# A nanobody against a surface loop of a deaminase

A valine juts from a surface loop of 2-iminobutanoate/2-iminopropanoate deaminase, offering a small hydrophobic knob among glycines and charged side chains. This enzyme is our target, and the binder is a nanobody. Every structure and binding change described here comes from a computer model's assessment of the interface, with nothing measured at the bench.

The target sequence: MNEAIKTEKAPKAVGAYSQAIKAGGYLYTSGQIPIDPKTGVFVEGGVEAQTKQVMENLKQVIQEAGLDFDDVIKTTIYILDMGDFAAVNKVYEQYFTKTLPARSCVGVASLPKGALVEIELVASYQNK

The starting nanobody: AVQLQASGGGFVQPGGSLRLSCAASGFTVRDNQTGWFRQAPGKEREFVSYINDDDGSTYYEDSVKGRFTISRDNSKNTVYLQMNSLRAEDTATYYCAALIPSREEKTVKKYWGQGTQVTVSS

Backbone model:
């Protein structure tokens, strides 16, 4: 049986999904949108503020699973407007200090609740 | 134009109840996140409660949980805050607020209503 990760320090799962699943020596997260877990609403501001909240939400999920950003092997970034890539990257890159994960970045037609950015990741337990 | 009009404040004794209303125009409360903040004299404005757009889930600041209930009536485009078991520390100006995404400006903007005074005193 796969192990579900749950923390109140990240936005609650409000549907048929888990914040993350541990399976096969890996951790797979749901995509995070820029909701503040304390208020349940979006952070005020543009794409940099939203990316920061997304990364902080991911941080809380992976820490609950006993991992950190050095354990991340793959990220997928969904952006509403690809013209924002540089601004998203400016915030995103601050969370990685060692071997950088593989990364996909794609522009999409829409994101949940009108978010400008959504990010998911895969991390490995190999060094734990 | 986005407008939020808060009403329902007043004087009440400790342990009493009040219901605040926030009538919205220029956006729909069903499709946007709307809530309440409060500001006591000499203090910063603090989060009280939000109700989410599509699923209607609710969030509360810890000190009001179990005493305050946020709700909405989509047909009247209005959000309510039912305040029960009021305490002296609940005395504040209460403001409703809405978070509205703007794709053109690539941001989420917060809009404020005018405040309504709640005073809890013997």

Numbering runs sequentially along each chain, without an antibody scheme. At the start, that valine, target V41, lies against binder Q33, Y50 and L99, which come from the binding loops CDR1, CDR2 and CDR3 respectively. CDR2 also reaches target T39 and K113, while CDR3 follows target F42 to G46 and meets the acidic D81 and D84.

At each step, a script mutates the baseline, meaning the best design so far. All mutations are in the binder.

## CDR3 and the edge of CDR2

Step 1, T107Q, scores level with the baseline and is not kept. In CDR3, T107 hydrogen bonds to the backbone of target G45 and G46, whereas glutamine rests against G45. Those particular hydrogen bonds appear to be replaceable.

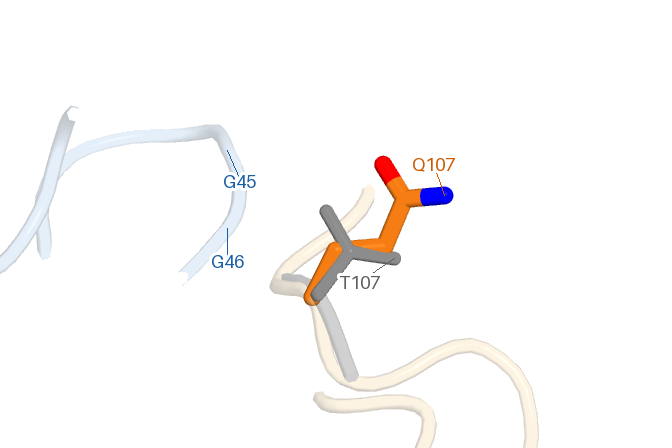
T107Q beside target G45 and G46, with the old side chain in gray, the new one in orange and target residues in blue. Only one of the repeated predictions is pictured each time, with dashes for its possible hydrogen bonds; the description keeps to bonds found in a majority of the models.

Step 2, V108K, is a large predicted loss. This CDR3 valine lies against target F42 and E44, and its backbone hydrogen bonds to that of G45. With lysine, the model cannot place the binder reliably. A long, charged side chain probably fits poorly where the main chains meet beside a phenylalanine.

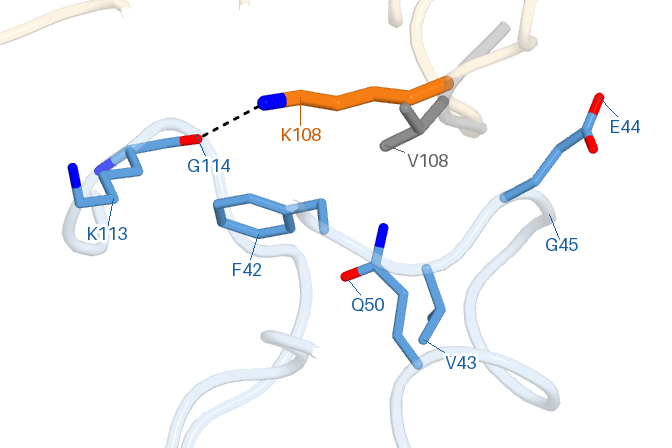
V108K with target F42 to G45, Q50, K113 and G114.

In step 3, D55L leaves predicted binding about the same, so the baseline stands. D55, in CDR2, only grazes target V14, and leucine finds no lasting partner. Elsewhere, binder Y59 gains contact with target K12, and binder P101 with target F42, to no evident benefit.

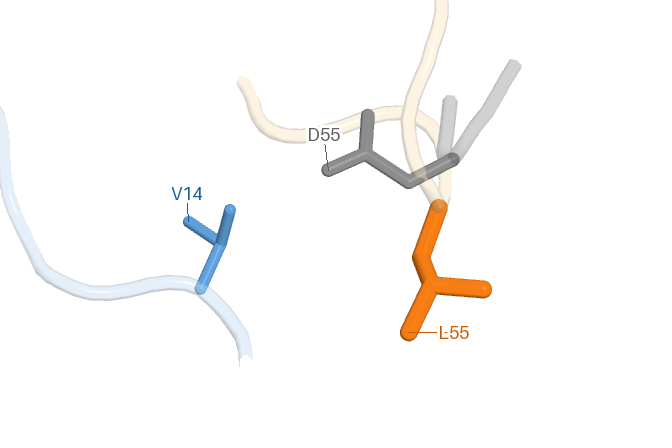
D55L near target V14.

Step 4, K106G, is predicted to diminish binding. The CDR3 lysine lies against target D81 and D84 and forms salt bridges with them. Glycine leaves the binder's position uncertain, plausibly because it removes the positive charge facing this acidic patch and loosens the loop.

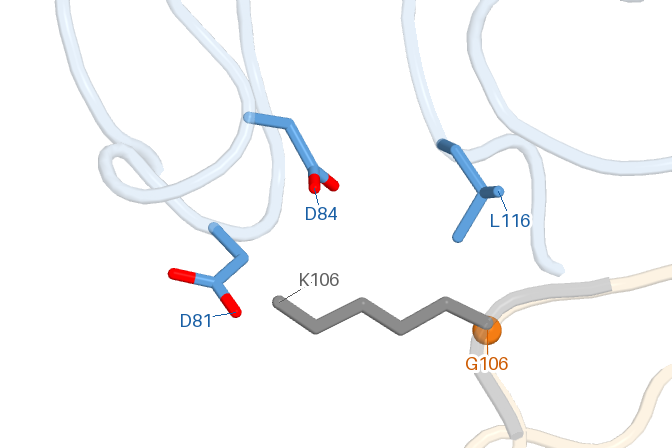
K106G with target D81, D84 and L116.

Step 5, Y59Q+K106Y, scores far below the baseline. Beforehand, Y59 in CDR2 covers target T39 and G40 while K106 pairs with the aspartates; afterwards, no dependable arrangement emerges. Tyrosine cannot replace lysine's charge, though either mutation could contribute to the drop.

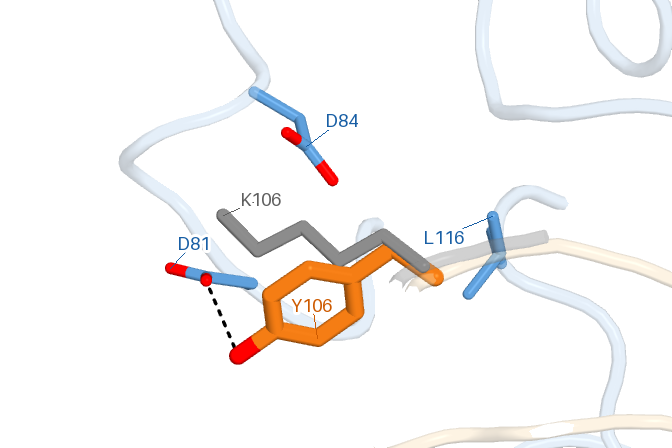
K106Y with target D81, D84 and L116.

## Around target T39, G40 and V41

With Q33L, step 6 brings a steep predicted loss. Binder Q33 touches target V41 and hydrogen bonds to the backbone of F42. Leucine's side chain cannot make that bond and has a different shape, but without a trustworthy model of the mutant complex, the cause stays open.

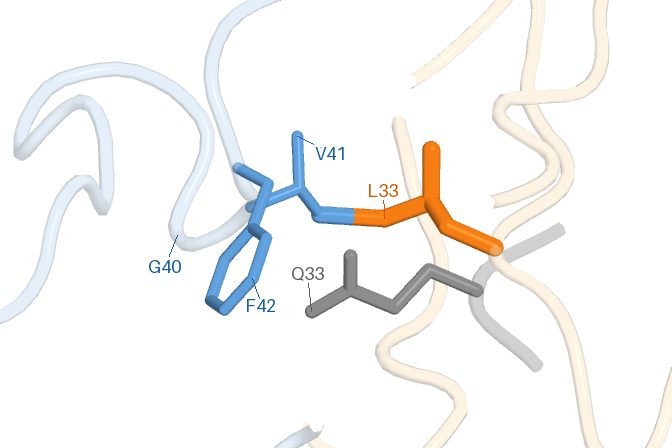
Q33L beside target G40, V41 and F42.

Step 7, N52F, is predicted to diminish binding sharply. N52 in CDR2 just brushes target G40, and the phenylalanine variant has no clear docking position. A rigid aromatic ring may be too bulky this close to the target loop.

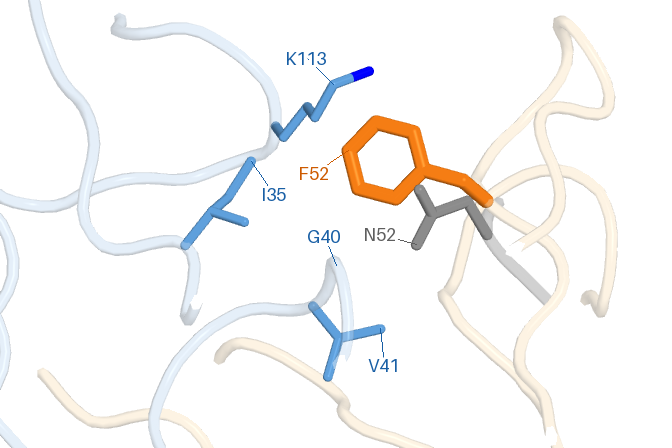
N52F among target I35, G40, V41 and K113.

Step 8, Y59T, scores above the baseline and replaces it. Tyrosine lies across target T39 and G40. Threonine gives up G40 but stays against T39 and adds a hydrogen bond to its backbone. The shorter side chain seems to hold a hydroxyl at a more useful distance.

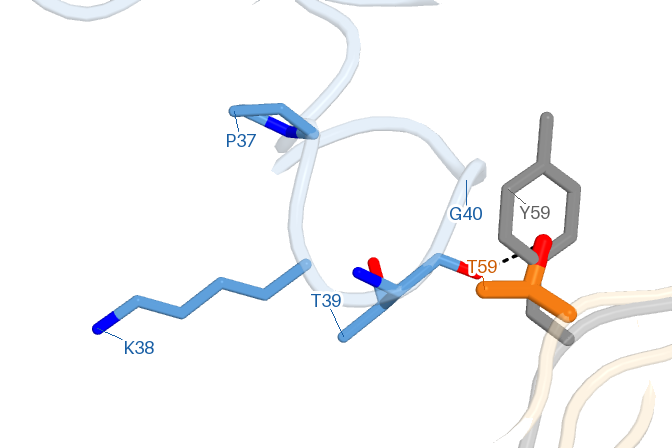
Y59T beside target P37, K38, T39 and G40.

Step 9, N52D+T59Y, is a predicted loss. In the current baseline, binder N52 hydrogen bonds to target K113, and aspartate turns that into a salt bridge. Meanwhile, the restored tyrosine regains target G40 but gives up the bond to the T39 backbone. Undoing the previous gain may be enough to explain the result, so the aspartate's own effect is unclear.

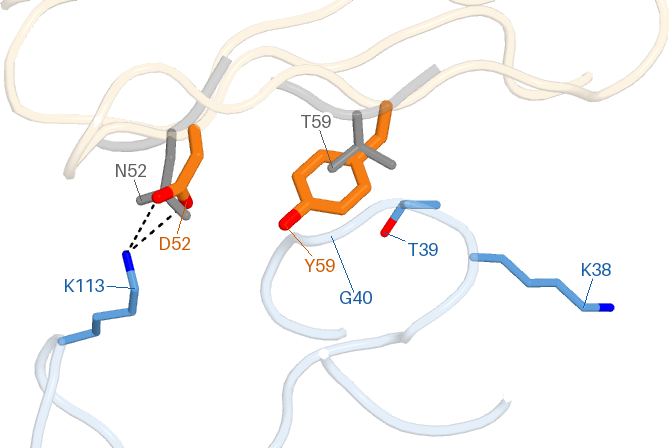
N52D+T59Y with target K38, T39, G40 and K113.

## Between target K113 and V41

In step 10, P101N is predicted to boost binding and is carried forward. The CDR3 proline has no consistent contact with the target, whereas asparagine hydrogen bonds to the backbone of target K113 and G114. An amide can both donate and accept hydrogen bonds, which likely suits this exposed stretch of main chain.

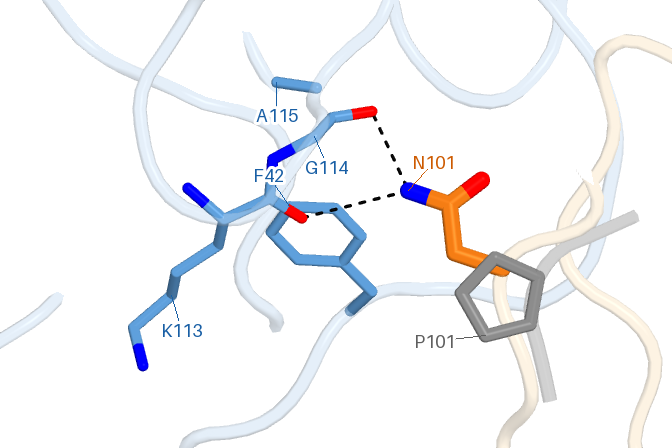
P101N with target F42, K113, G114 and A115.

Step 11, Q33Y+N52L, yields a predicted gain and becomes the baseline. By now binder Q33 simply leans on target V41, and tyrosine does the same. Binder N52, whose hydrogen bond has shifted to the target G40 backbone, gives way to a leucine that skims G40 and V41. Binder D53 also loses its salt bridge to target K113. These contacts do not explain the gain, and neither mutation can be credited alone.

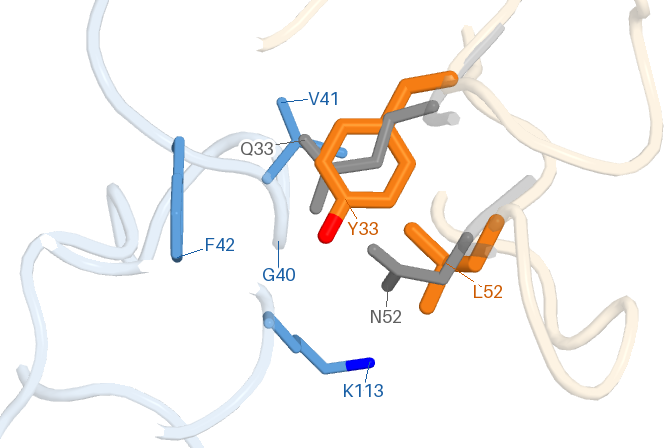
Q33Y+N52L with target G40, V41, F42 and K113.

Step 12, Y50S, scores below the baseline. The CDR2 tyrosine spans target T39 and V41. Serine trades that packing for a hydrogen bond to the T39 backbone, while binder T59 loses its own bond there. Binder Y33 picks up target F42 and binder D53 regains target K113, but these apparently cannot make up for the ring's broad surface.

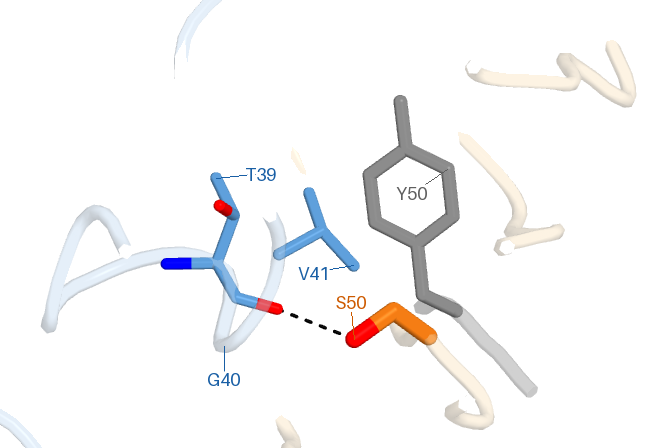
Y50S beside target T39, G40 and V41.

Step 13, Y33V+L99V, is predicted to boost binding, and both mutations are kept. V33 maintains the contact with target V41. In CDR3, the shorter V99 draws back from V41, only lightly touching it and F42, and binder K110 gains a backbone hydrogen bond to target E44. Smaller side chains may let CDR3 settle differently, although their separate contributions are unknown.

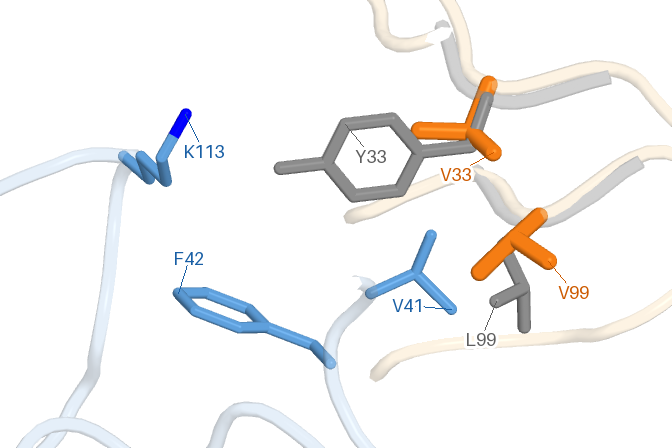
Y33V+L99V with target V41, F42 and K113.

## Across the CDR2 and CDR3 faces

Step 14, V33I+Y50A, produces a large predicted loss. Isoleucine sits against target V41 much as valine does. Alanine, however, loses the tyrosine's contact with target T39 and scarcely reaches V41. The missing ring is the likelier cause, given the result for Y50S alone.

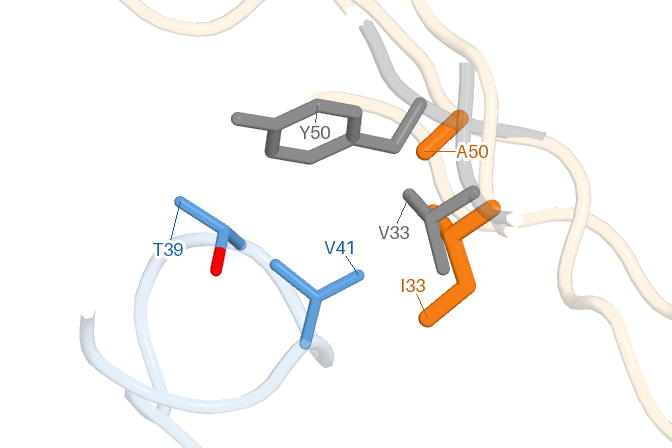
V33I+Y50A beside target T39 and V41.

In step 15, Y50S+K106Y scores far below the baseline. The pair removes both the ring over target T39 and V41 and the lysine that bridges to target D81 and D84 and now also touches L116. No reliable complex is predicted, perhaps because separate parts of the interface are disrupted at once.

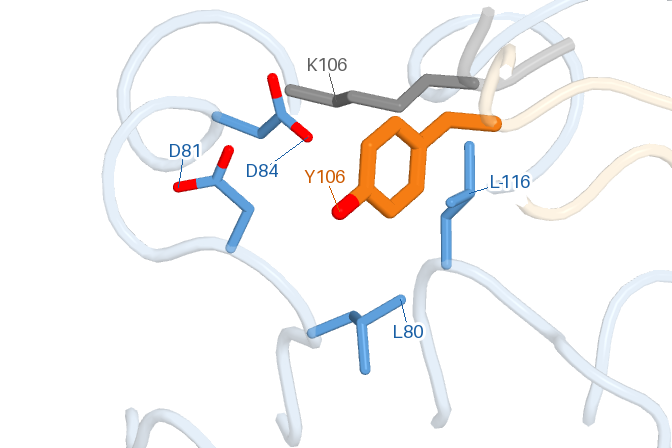
K106Y with target L80, D81, D84 and L116.

Step 16 applies V108K to the current baseline, and the predicted loss is again severe. Here valine nestles along target F42, V43 and E44, still bonded backbone to backbone with G45. Lysine leaves the binder without a convincing placement, suggesting that the gains elsewhere have not eased the demands of this spot.

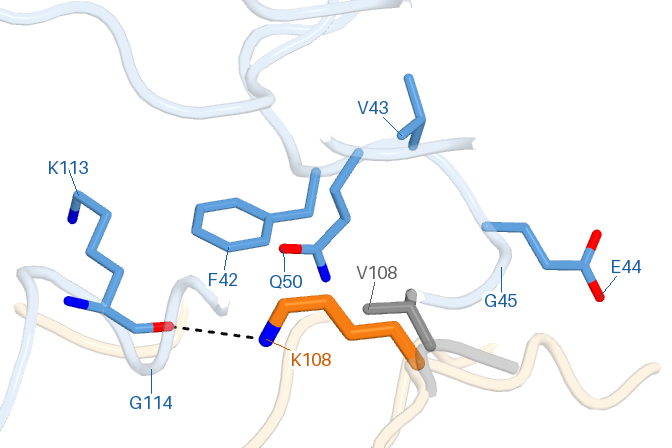
V108K alongside target F42 to G45, Q50, K113 and G114.

Step 17, Y50V+T107Q, is predicted to diminish binding. V50 keeps contact with target V41 but loses T39, and binder V99 now presses on V41 too. Q107 retains a hydrogen bond to the target G46 backbone but not to G45. Since T107Q alone is neutral in the starting design, the reduced coverage at position 50 is the more probable cause.

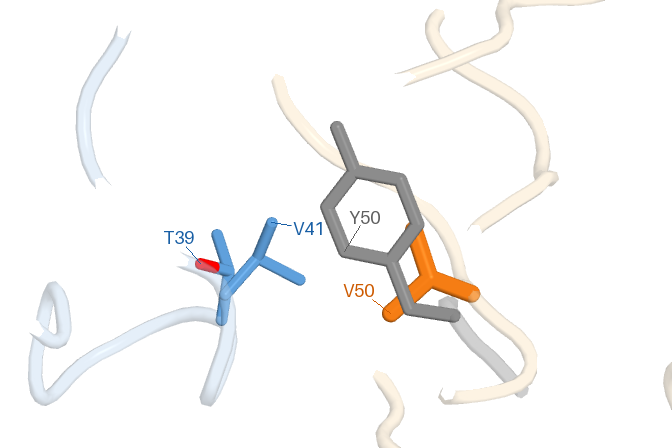
Y50V beside target T39 and V41.

Step 18, L52Y+V108Q, scores far below the baseline. A ring replaces the leucine skimming target G40 and V41, and a longer polar side chain replaces the valine along target F42 to E44. The model finds no credible fit. Both mutations resemble earlier losses, N52F and V108K, so either or both could be responsible.

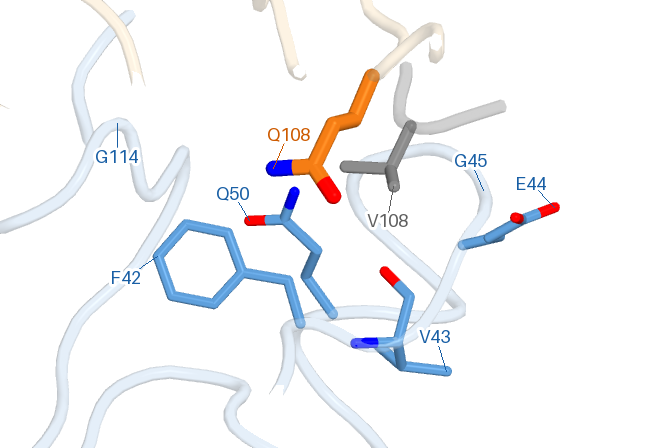
V108Q with target F42 to G45, Q50 and G114.

## The whole interface

The best design is the baseline from step 13. It carries Q33V+N52L+Y59T+L99V+P101N, scores far above the starting nanobody and has a confidently predicted interface.

Its sequence: AVQLQASGGGFVQPGGSLRLSCAASGFTVRDNVTGWFRQAPGKEREFVSYILDDDGSTTYEDSVKGRFTISRDNSKNTVYLQMNSLRAEDTATYYCAAVINSREEKTVKKYWGQGTQVTVSS

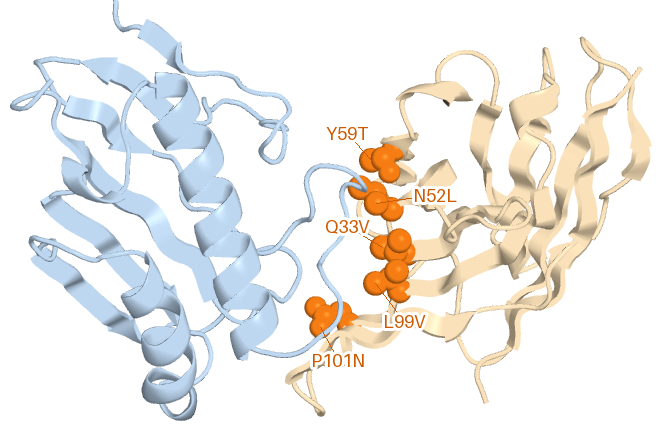
The final complex, with the target in pale blue, the binder in pale orange and side chains that differ from the start as orange spheres.

Around target T39 and V41, the predictions favor broad packing with a well-placed hydrogen bond. Binder Y50 spans both residues, framework F47 rests on T39, a compact V33 meets V41, and the short, polar T59 bonds to the T39 backbone. Positions 33, 52 and 99 improve only in paired mutations, so their individual preferences are less certain.

In CDR3, the predictions favor a small hydrophobic valine at 108, lying along target F42 to E44 with its backbone bonded to G45. They also favor asparagine at 101 for the backbone of target K113 and G114, and a positive lysine at 106 for target D81 and D84. Position 107 is more forgiving, accepting threonine or glutamine in the starting design.

Other contacts are never tested by mutation. Binder D54 forms a salt bridge with target K113, binder K110 bonds to target E44, and framework K65 sits near target K12, a possible source of repulsion.

The changes to avoid, by these predictions, are shrinking Y50, removing the charge at 106, putting a long polar or charged side chain at 108, and placing an aromatic ring at 52. Leucine at 33 is also disfavored, at least in the starting design.